Redesigning a minibinder for a bacterial lytic transglycosylase domain

The target is a lytic transglycosylase domain-containing protein from bacteria.

Target sequence: MTHDPLIDRAAASHGLDPALVRAVVAAESGGDTFAIRYEPRFFDRYVQSDPTVKARTPCTLETEKRARATSWGLMQVMGSTARGLGFDRAFLSRLSDPETGLEYGCRYLARLAGLHRQRLGWPGVVAAYNAGSPRLDAQGDYVNQAYVDNIARLLGGTWPQ

Starting binder sequence: NDAEQEAIAMEAVLLSIKVGNGSKKAQKRFAELWGKLTKKGQQMFLDMKFEYVTEEAIKKLLASGNLPPDVAELVAKRLAEEIAKQ

Modelled complex:
Amino acid sequence: MTHDPLIDRAAASHGLDPALVRAVVAAESGGDTFAIRYEPRFFDRYVQSDPTVKARTPCTLETEKRARATSWGLMQVMGSTARGLGFDRAFLSRLSDPETGLEYGCRYLARLAGLHRQRLGWPGVVAAYNAGSPRLDAQGDYVNQAYVDNIARLLGGTWPQ
Amino acid sequence: NDAEQEAIAMEAVLLSIKVGNGSKKAQKRFAELWGKLTKKGQQMFLDMKFEYVTEEAIKKLLASGNLPPDVAELVAKRLAEEIAKQ
Repeated sequence: MTHDPLIDRAAASHGLDPALVRAVVAAESGGDTFAIRYEPRFFDRYVQSDPTVKARTPCTLETEKRARATSWGLMQVMGSTARGLGFDRAFLSRLSDPETGLEYGCRYLARLAGLHRQRLGWPGVVAAYNAGSPRLDAQGDYVNQAYVDNIARLLGGTWPQ
Repeated sequence: NDAEQEAIAMEAVLLSIKVGNGSKKAQKRFAELWGKLTKKGQQMFLDMKFEYVTEEAIKKLLASGNLPPDVAELVAKRLAEEIAKQ
């Protein structure tokens, strides 16, 4: 409710159903733009030793690396993901700004829709948003089916077209 | 055309999960879909299977013995290639 006009604008600018973006915001942060989650296994595996990571003055390299392994703001965009989507400001903590966080969250969601929507529908897209990729197990469920079910519930049981 | 082959291949990918679980109806339908795939469509099937299905589910499918022999050979070969990359 607090961020609804920003959600509607960000969704429209990326060709996304605002109800879907609102459901993701609710699932990821509950609407708390200052939600932050550090991912130590992601840091250890993908960020700590990556020689291509560079800091942008005045941000230090240590701060940049930690921030890349952090999920930020309304849509819980990983800092590493935001950099891959073209985020170019010195401090990744700007992703806690509601408009900035929504922009990069919608960029990511739209990119995943381009990759997966035709083959798997929106359930596959939101599975990928949460897990990085949409993978089905032997039961035919996504490995993160609980997340997909929660988005479906927040949508009132109706996926967008 | 390629869009039709892709759609058939993706349906086959999803159906093969049920094949691995022992569904006889799924086995019959899978064979029908496979017969509609060109060589390019069969490659689409393999690419999508390994993109969208867990390695554990693929191993279960192979262990089931429920795939046509030629399909089982293609999936087993691709699984070996994917493991070699790890």

All structures and binding effects described here are computed, not measured.

The first variant changes the binder's Asp70 to histidine, Asp70His, and scores far above the starting design. Position 70 lies in the binder's fifth helix, and neither side chain makes lasting contact with the target. Removing a negative charge might influence the binder's fold or overall electrostatics, but the contacts do not explain the gain. This variant becomes the reference, the design that further changes are built on and compared with.

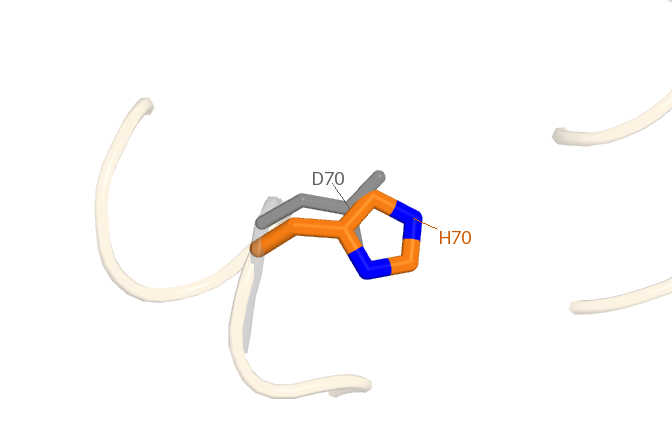
Asp70His, with no target residue near enough to draw; close-ups show the old side chain in gray, the new one in orange and target residues in blue. Only one of the repeated predictions is pictured each time, with dashes for its possible hydrogen bonds; a bond that most other predictions lack is treated as absent in the text.

With Met48Leu, in the binder's third helix, predicted affinity is higher. Both methionine and leucine rest against the target's Arg119, whose charged tip sits on a stalk of nonpolar carbons. Leucine is less flexible and may cover that stalk with less loss of freedom. Although the binder's Thr54 stops leaning on the target's Asp137, the change joins the reference.

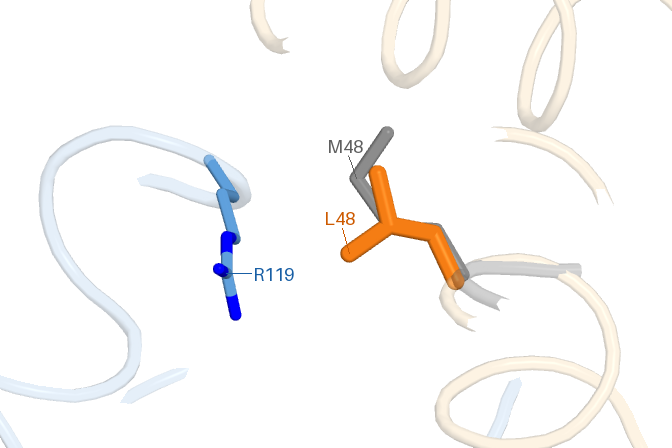
Met48Leu beside the target's Arg119.

Glu6Gly greatly reduces predicted binding. In the reference, Glu6 reaches from the binder's first helix to form a salt bridge with the target's Arg119. Glycine has no side chain to supply that charge and also tends to destabilize helices. Either could contribute, but the model cannot place this binder reliably, and Glu6 stays.

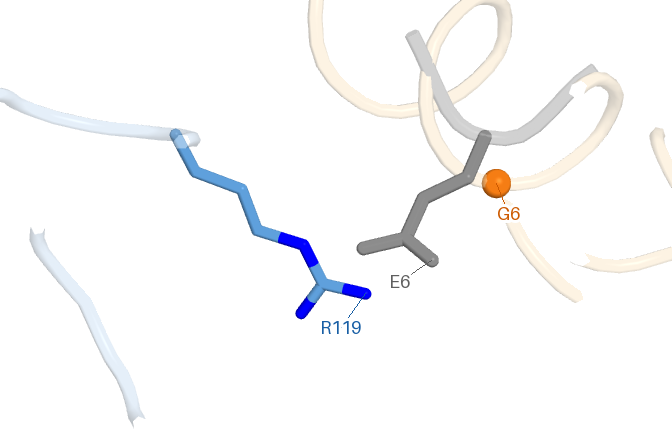
Glu6Gly and the target's Arg119.

At the same position, Glu6Thr scores far below the reference. Threonine is polar but short and uncharged, and it only grazes the target's Arg119 where glutamate made a salt bridge. A hydroxyl group seems a poor substitute for a negative charge here, and the change is dropped.

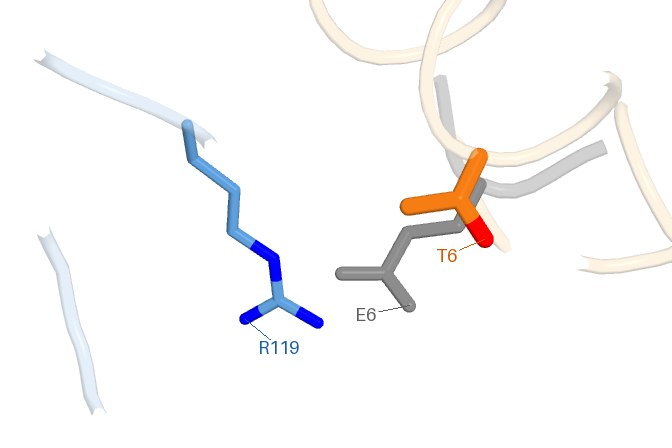
Glu6Thr next to the target's Arg119.

Tyr52Gln, in the binder's third helix, is predicted to be very harmful. Tyr52 hydrogen bonds to the target's His116 and Arg119, nestles against both of them as well as Leu120 and Pro134, and makes a backbone-to-backbone hydrogen bond with Leu136. Glutamine can form hydrogen bonds but lacks the broad aromatic surface that probably fills this site. No dependable binding arrangement emerges, so the tyrosine is kept.

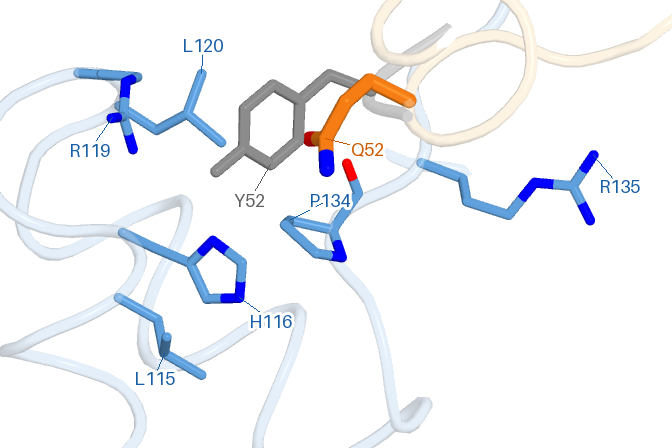
Tyr52Gln with the target's Leu115, His116, Arg119, Leu120, Pro134 and Arg135.

For Lys60Pro, predicted affinity is much lower. Lys60, in the binder's fourth helix, only brushes the target's Ala138 and Gln139, and proline makes no persistent contact. So small a loss hardly explains the result. More likely, proline, which lacks the backbone NH used in helical hydrogen bonds, distorts the helix that holds the binder's Ala57 against the target's Asp137 and Ala138. The reference keeps Lys60.

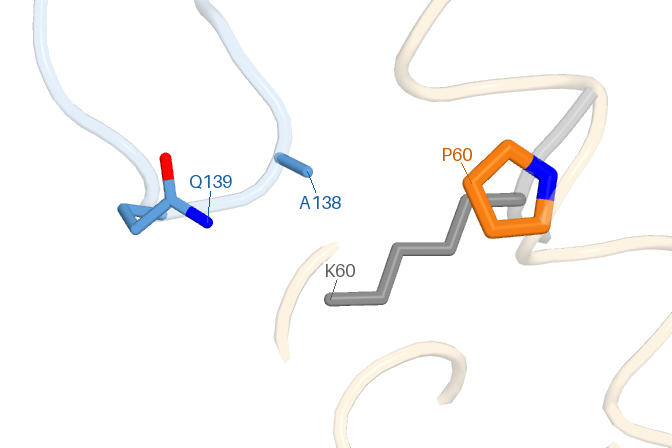
Lys60Pro near the target's Ala138 and Gln139.

Glu6Lys reverses a charge on the binder and scores far below the reference. The salt bridge gives way to a positive group close to the target's equally positive Arg119. The binder's Leu48 also loses its contact with that arginine, and Glu51 loses its own salt bridge to it. Repulsion probably unsettles the whole cluster, and renewed contact between the binder's Thr54 and the target's Asp137 does not compensate. The change is discarded.

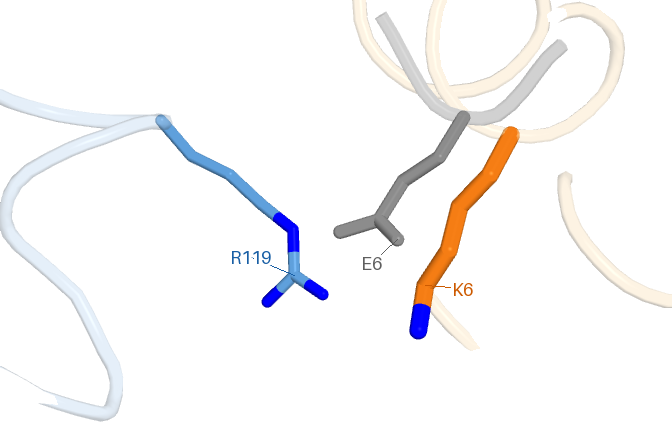
Glu6Lys alongside the target's Arg119.

Glu73Lys, a charge reversal in the binder's fifth helix, is predicted to be helpful. Neither residue touches the target consistently, so the contacts offer no explanation. Like Asp70His, it removes an acidic side chain from this helix, which could point to an indirect effect of charge. Lys73 is carried into the reference.

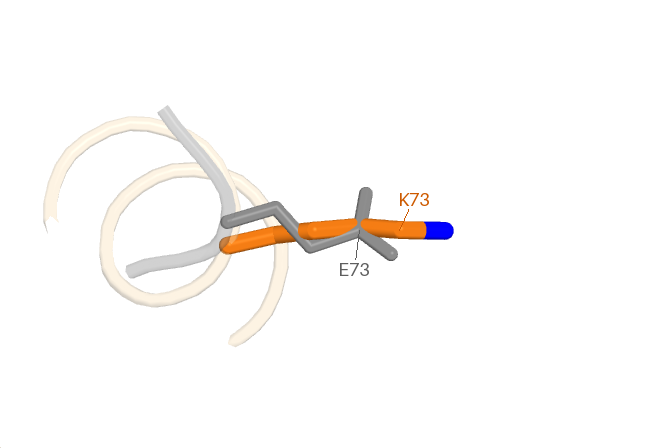
Glu73Lys, with no target residue close enough to be shown.

With Tyr52His, predicted binding is sharply reduced. Histidine preserves the contacts with the target's Leu120 and Pro134 and the backbone bond to Leu136, and adds a hydrogen bond to the backbone of Pro134. However, it loses tyrosine's packing and hydrogen bonds with His116 and Arg119. The smaller ring apparently cannot span the site from the target's loop to its helix, and Tyr52 remains.

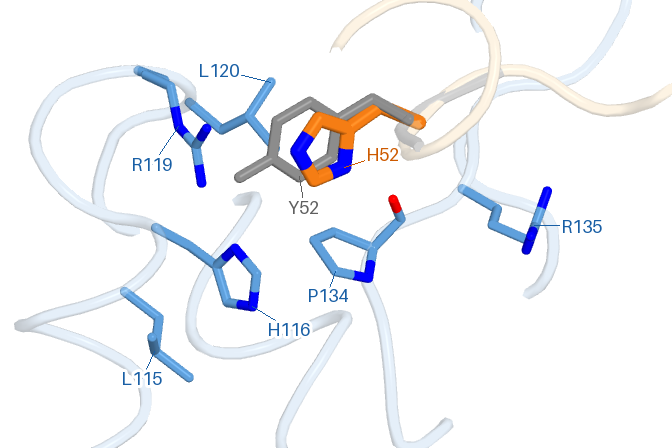
Tyr52His among the target's Leu115, His116, Arg119, Leu120, Pro134 and Arg135.

Thr54Ile, in the loop after the binder's third helix, gives a much lower predicted affinity. Thr54 forms a backbone-to-backbone hydrogen bond with the target's Leu136. Isoleucine could in principle do the same, yet the variant's position on the target is uncertain. Perhaps the larger side chain crowds the site, or the loop needs threonine's hydroxyl to hold its shape. The change is not kept.

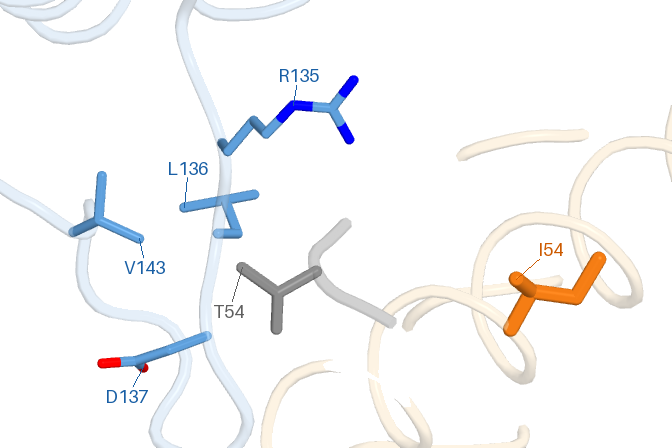
Thr54Ile, laid onto the reference's pose, with the target's Arg135, Leu136, Asp137 and Val143.

Ile17Val trims one carbon from a side chain in the binder's first helix and scores far below the reference. Isoleucine sits snugly against the target's Leu136, Ala138 and Gly140. Valine no longer reaches Leu136 and only skims the stretch from Asp137 to Gly140. Nonpolar packing depends on close fit, so the missing carbon probably leaves a gap. Ile17 is retained.

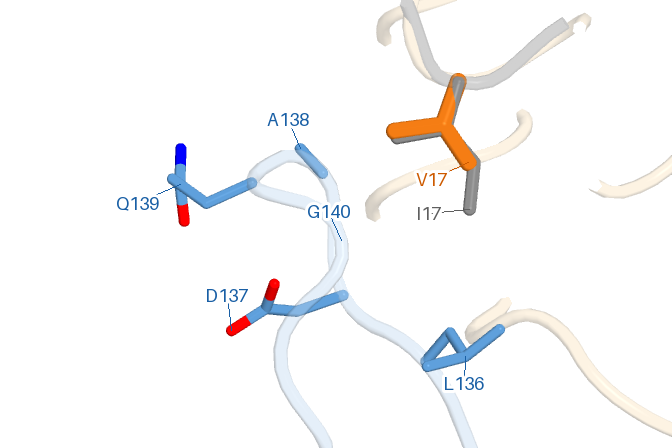
Ile17Val against the target's Leu136, Asp137, Ala138, Gln139 and Gly140.

Leu48Gln is predicted to be harmful. Glutamine still lies against the target's Arg119, as leucine does, so the difference is probably in the character of the contact. A polar amide is less suited to covering arginine's carbon stalk. Together with the earlier methionine, this suggests a preference for a compact, nonpolar side chain, and the reference keeps leucine.

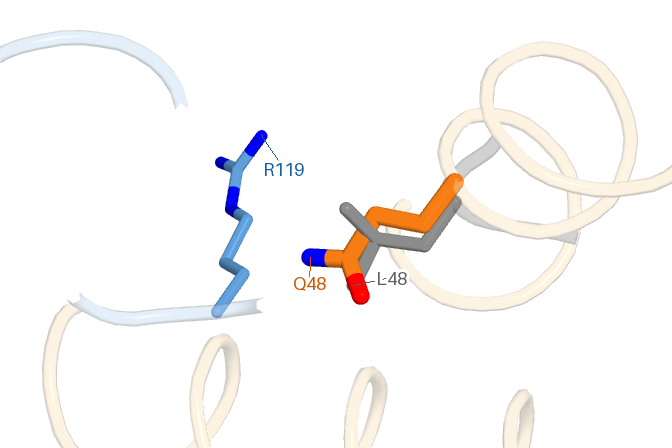
Leu48Gln next to the target's Arg119.

With Glu6Asp, predicted binding is improved. Aspartate is one carbon shorter than glutamate but keeps the negative charge and the salt bridge to the target's Arg119, while the binder's Glu51 gives up its bridge to that residue. The shorter side chain may hold the arginine in a more favorable position, though the contacts alone do not establish why it does better. This variant is the new reference.

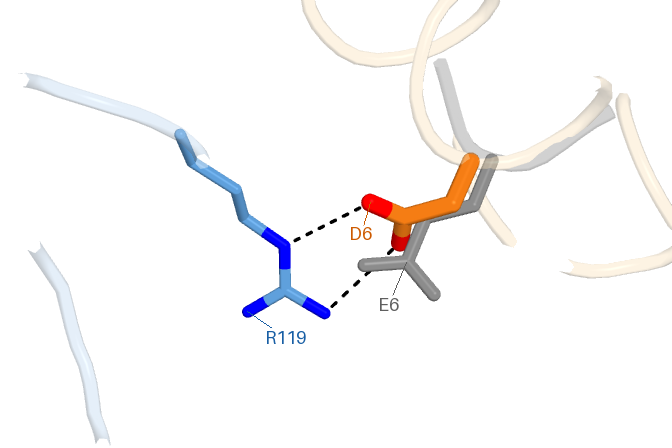
Glu6Asp beside the target's Arg119.

Tyr52Leu scores far below the reference, and the model finds no convincing way to dock it. Leucine is nonpolar, which might suit the target's Leu120 and Pro134, but it is shorter than tyrosine and cannot make its hydrogen bonds to His116 and Arg119. Taken with glutamine and histidine, this suggests that the site needs reach, ring surface and a polar tip together. Tyr52 is left in place.

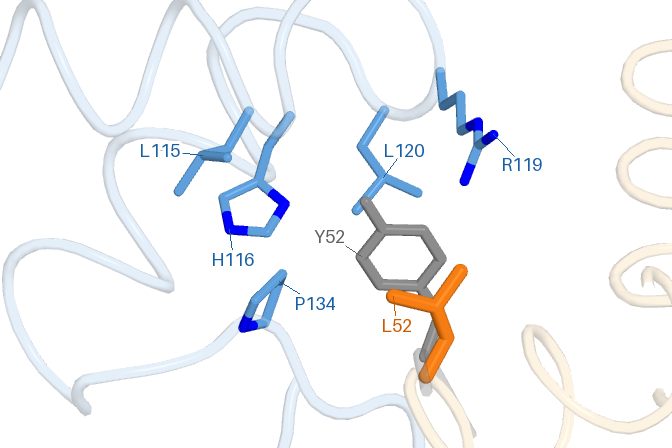
Tyr52Leu with the target's Leu115, His116, Arg119, Leu120 and Pro134.

Thr54Lys lowers predicted affinity by a wide margin. As with isoleucine, the complex is too uncertain to tell whether the backbone bond to the target's Leu136 survives. Lysine and isoleucine differ greatly in polarity, but both are larger than threonine and lack its hydroxyl, so crowding or an altered loop shape could account for both. The reference keeps Thr54.

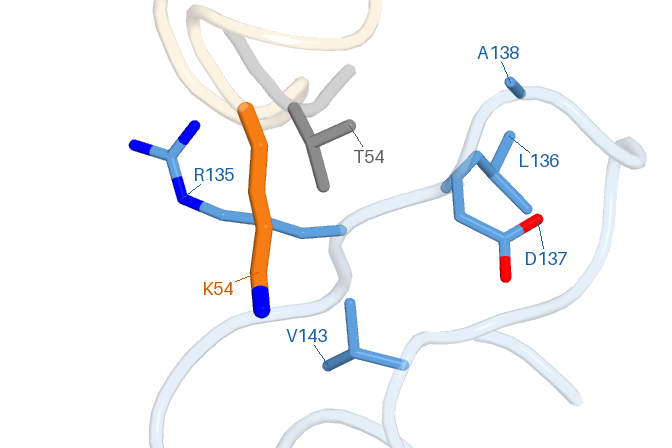
Thr54Lys, laid onto the reference's pose, with the target's Arg135, Leu136, Asp137, Ala138 and Val143.

The best design overall is the reference carrying Glu6Asp, Met48Leu, Asp70His and Glu73Lys. It scores far above the starting design, and its interface is predicted with confidence.

Final binder sequence: NDAEQDAIAMEAVLLSIKVGNGSKKAQKRFAELWGKLTKKGQQMFLDLKFEYVTEEAIKKLLASGNLPPHVAKLVAKRLAEEIAKQ

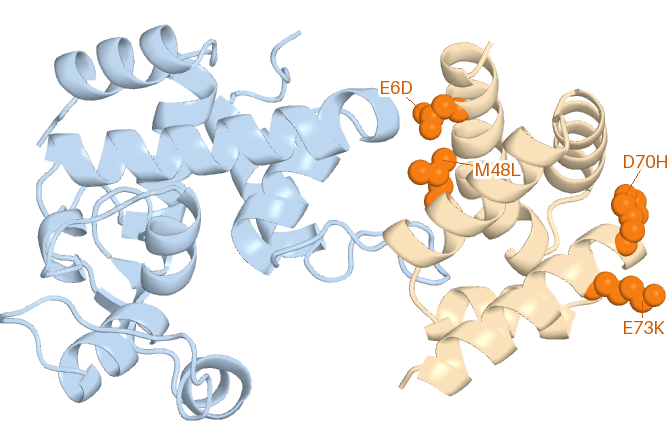
The final complex, with the target in pale blue, the binder in pale orange and the side chains that differ from the start as orange spheres.

The predictions favor a binder that grips two neighboring parts of this target: the helical patch around Arg119 and the loop from Pro134 to Gly140. Facing Arg119, they favor an acidic residue at binder position 6, with aspartate ahead of glutamate, and a nonpolar leucine at 48. The binder's Met10 adds packing against Arg119 and Leu120. Tyrosine at 52 links the two parts, combining a broad ring with hydrogen bonds to the target's His116 and Arg119.

Along the target's loop, the predictions favor the full reach of isoleucine at binder position 17 and a small threonine at 54, whose backbone pairs with Leu136. The final model also has the binder's Asn21 hydrogen bonded to the backbone of Ala138, the backbone of its Val53 bonded to Arg135, and its Ala57 against Asp137 and Ala138, though none of these was varied. Away from the interface, His70 and Lys73 are preferred to the original acids for reasons that remain unclear. The changes predicted to hurt are a neutral or positive residue at 6, glutamine at 48, smaller side chains at 17 or 52, bulkier ones at 54, and proline in the helix at 60.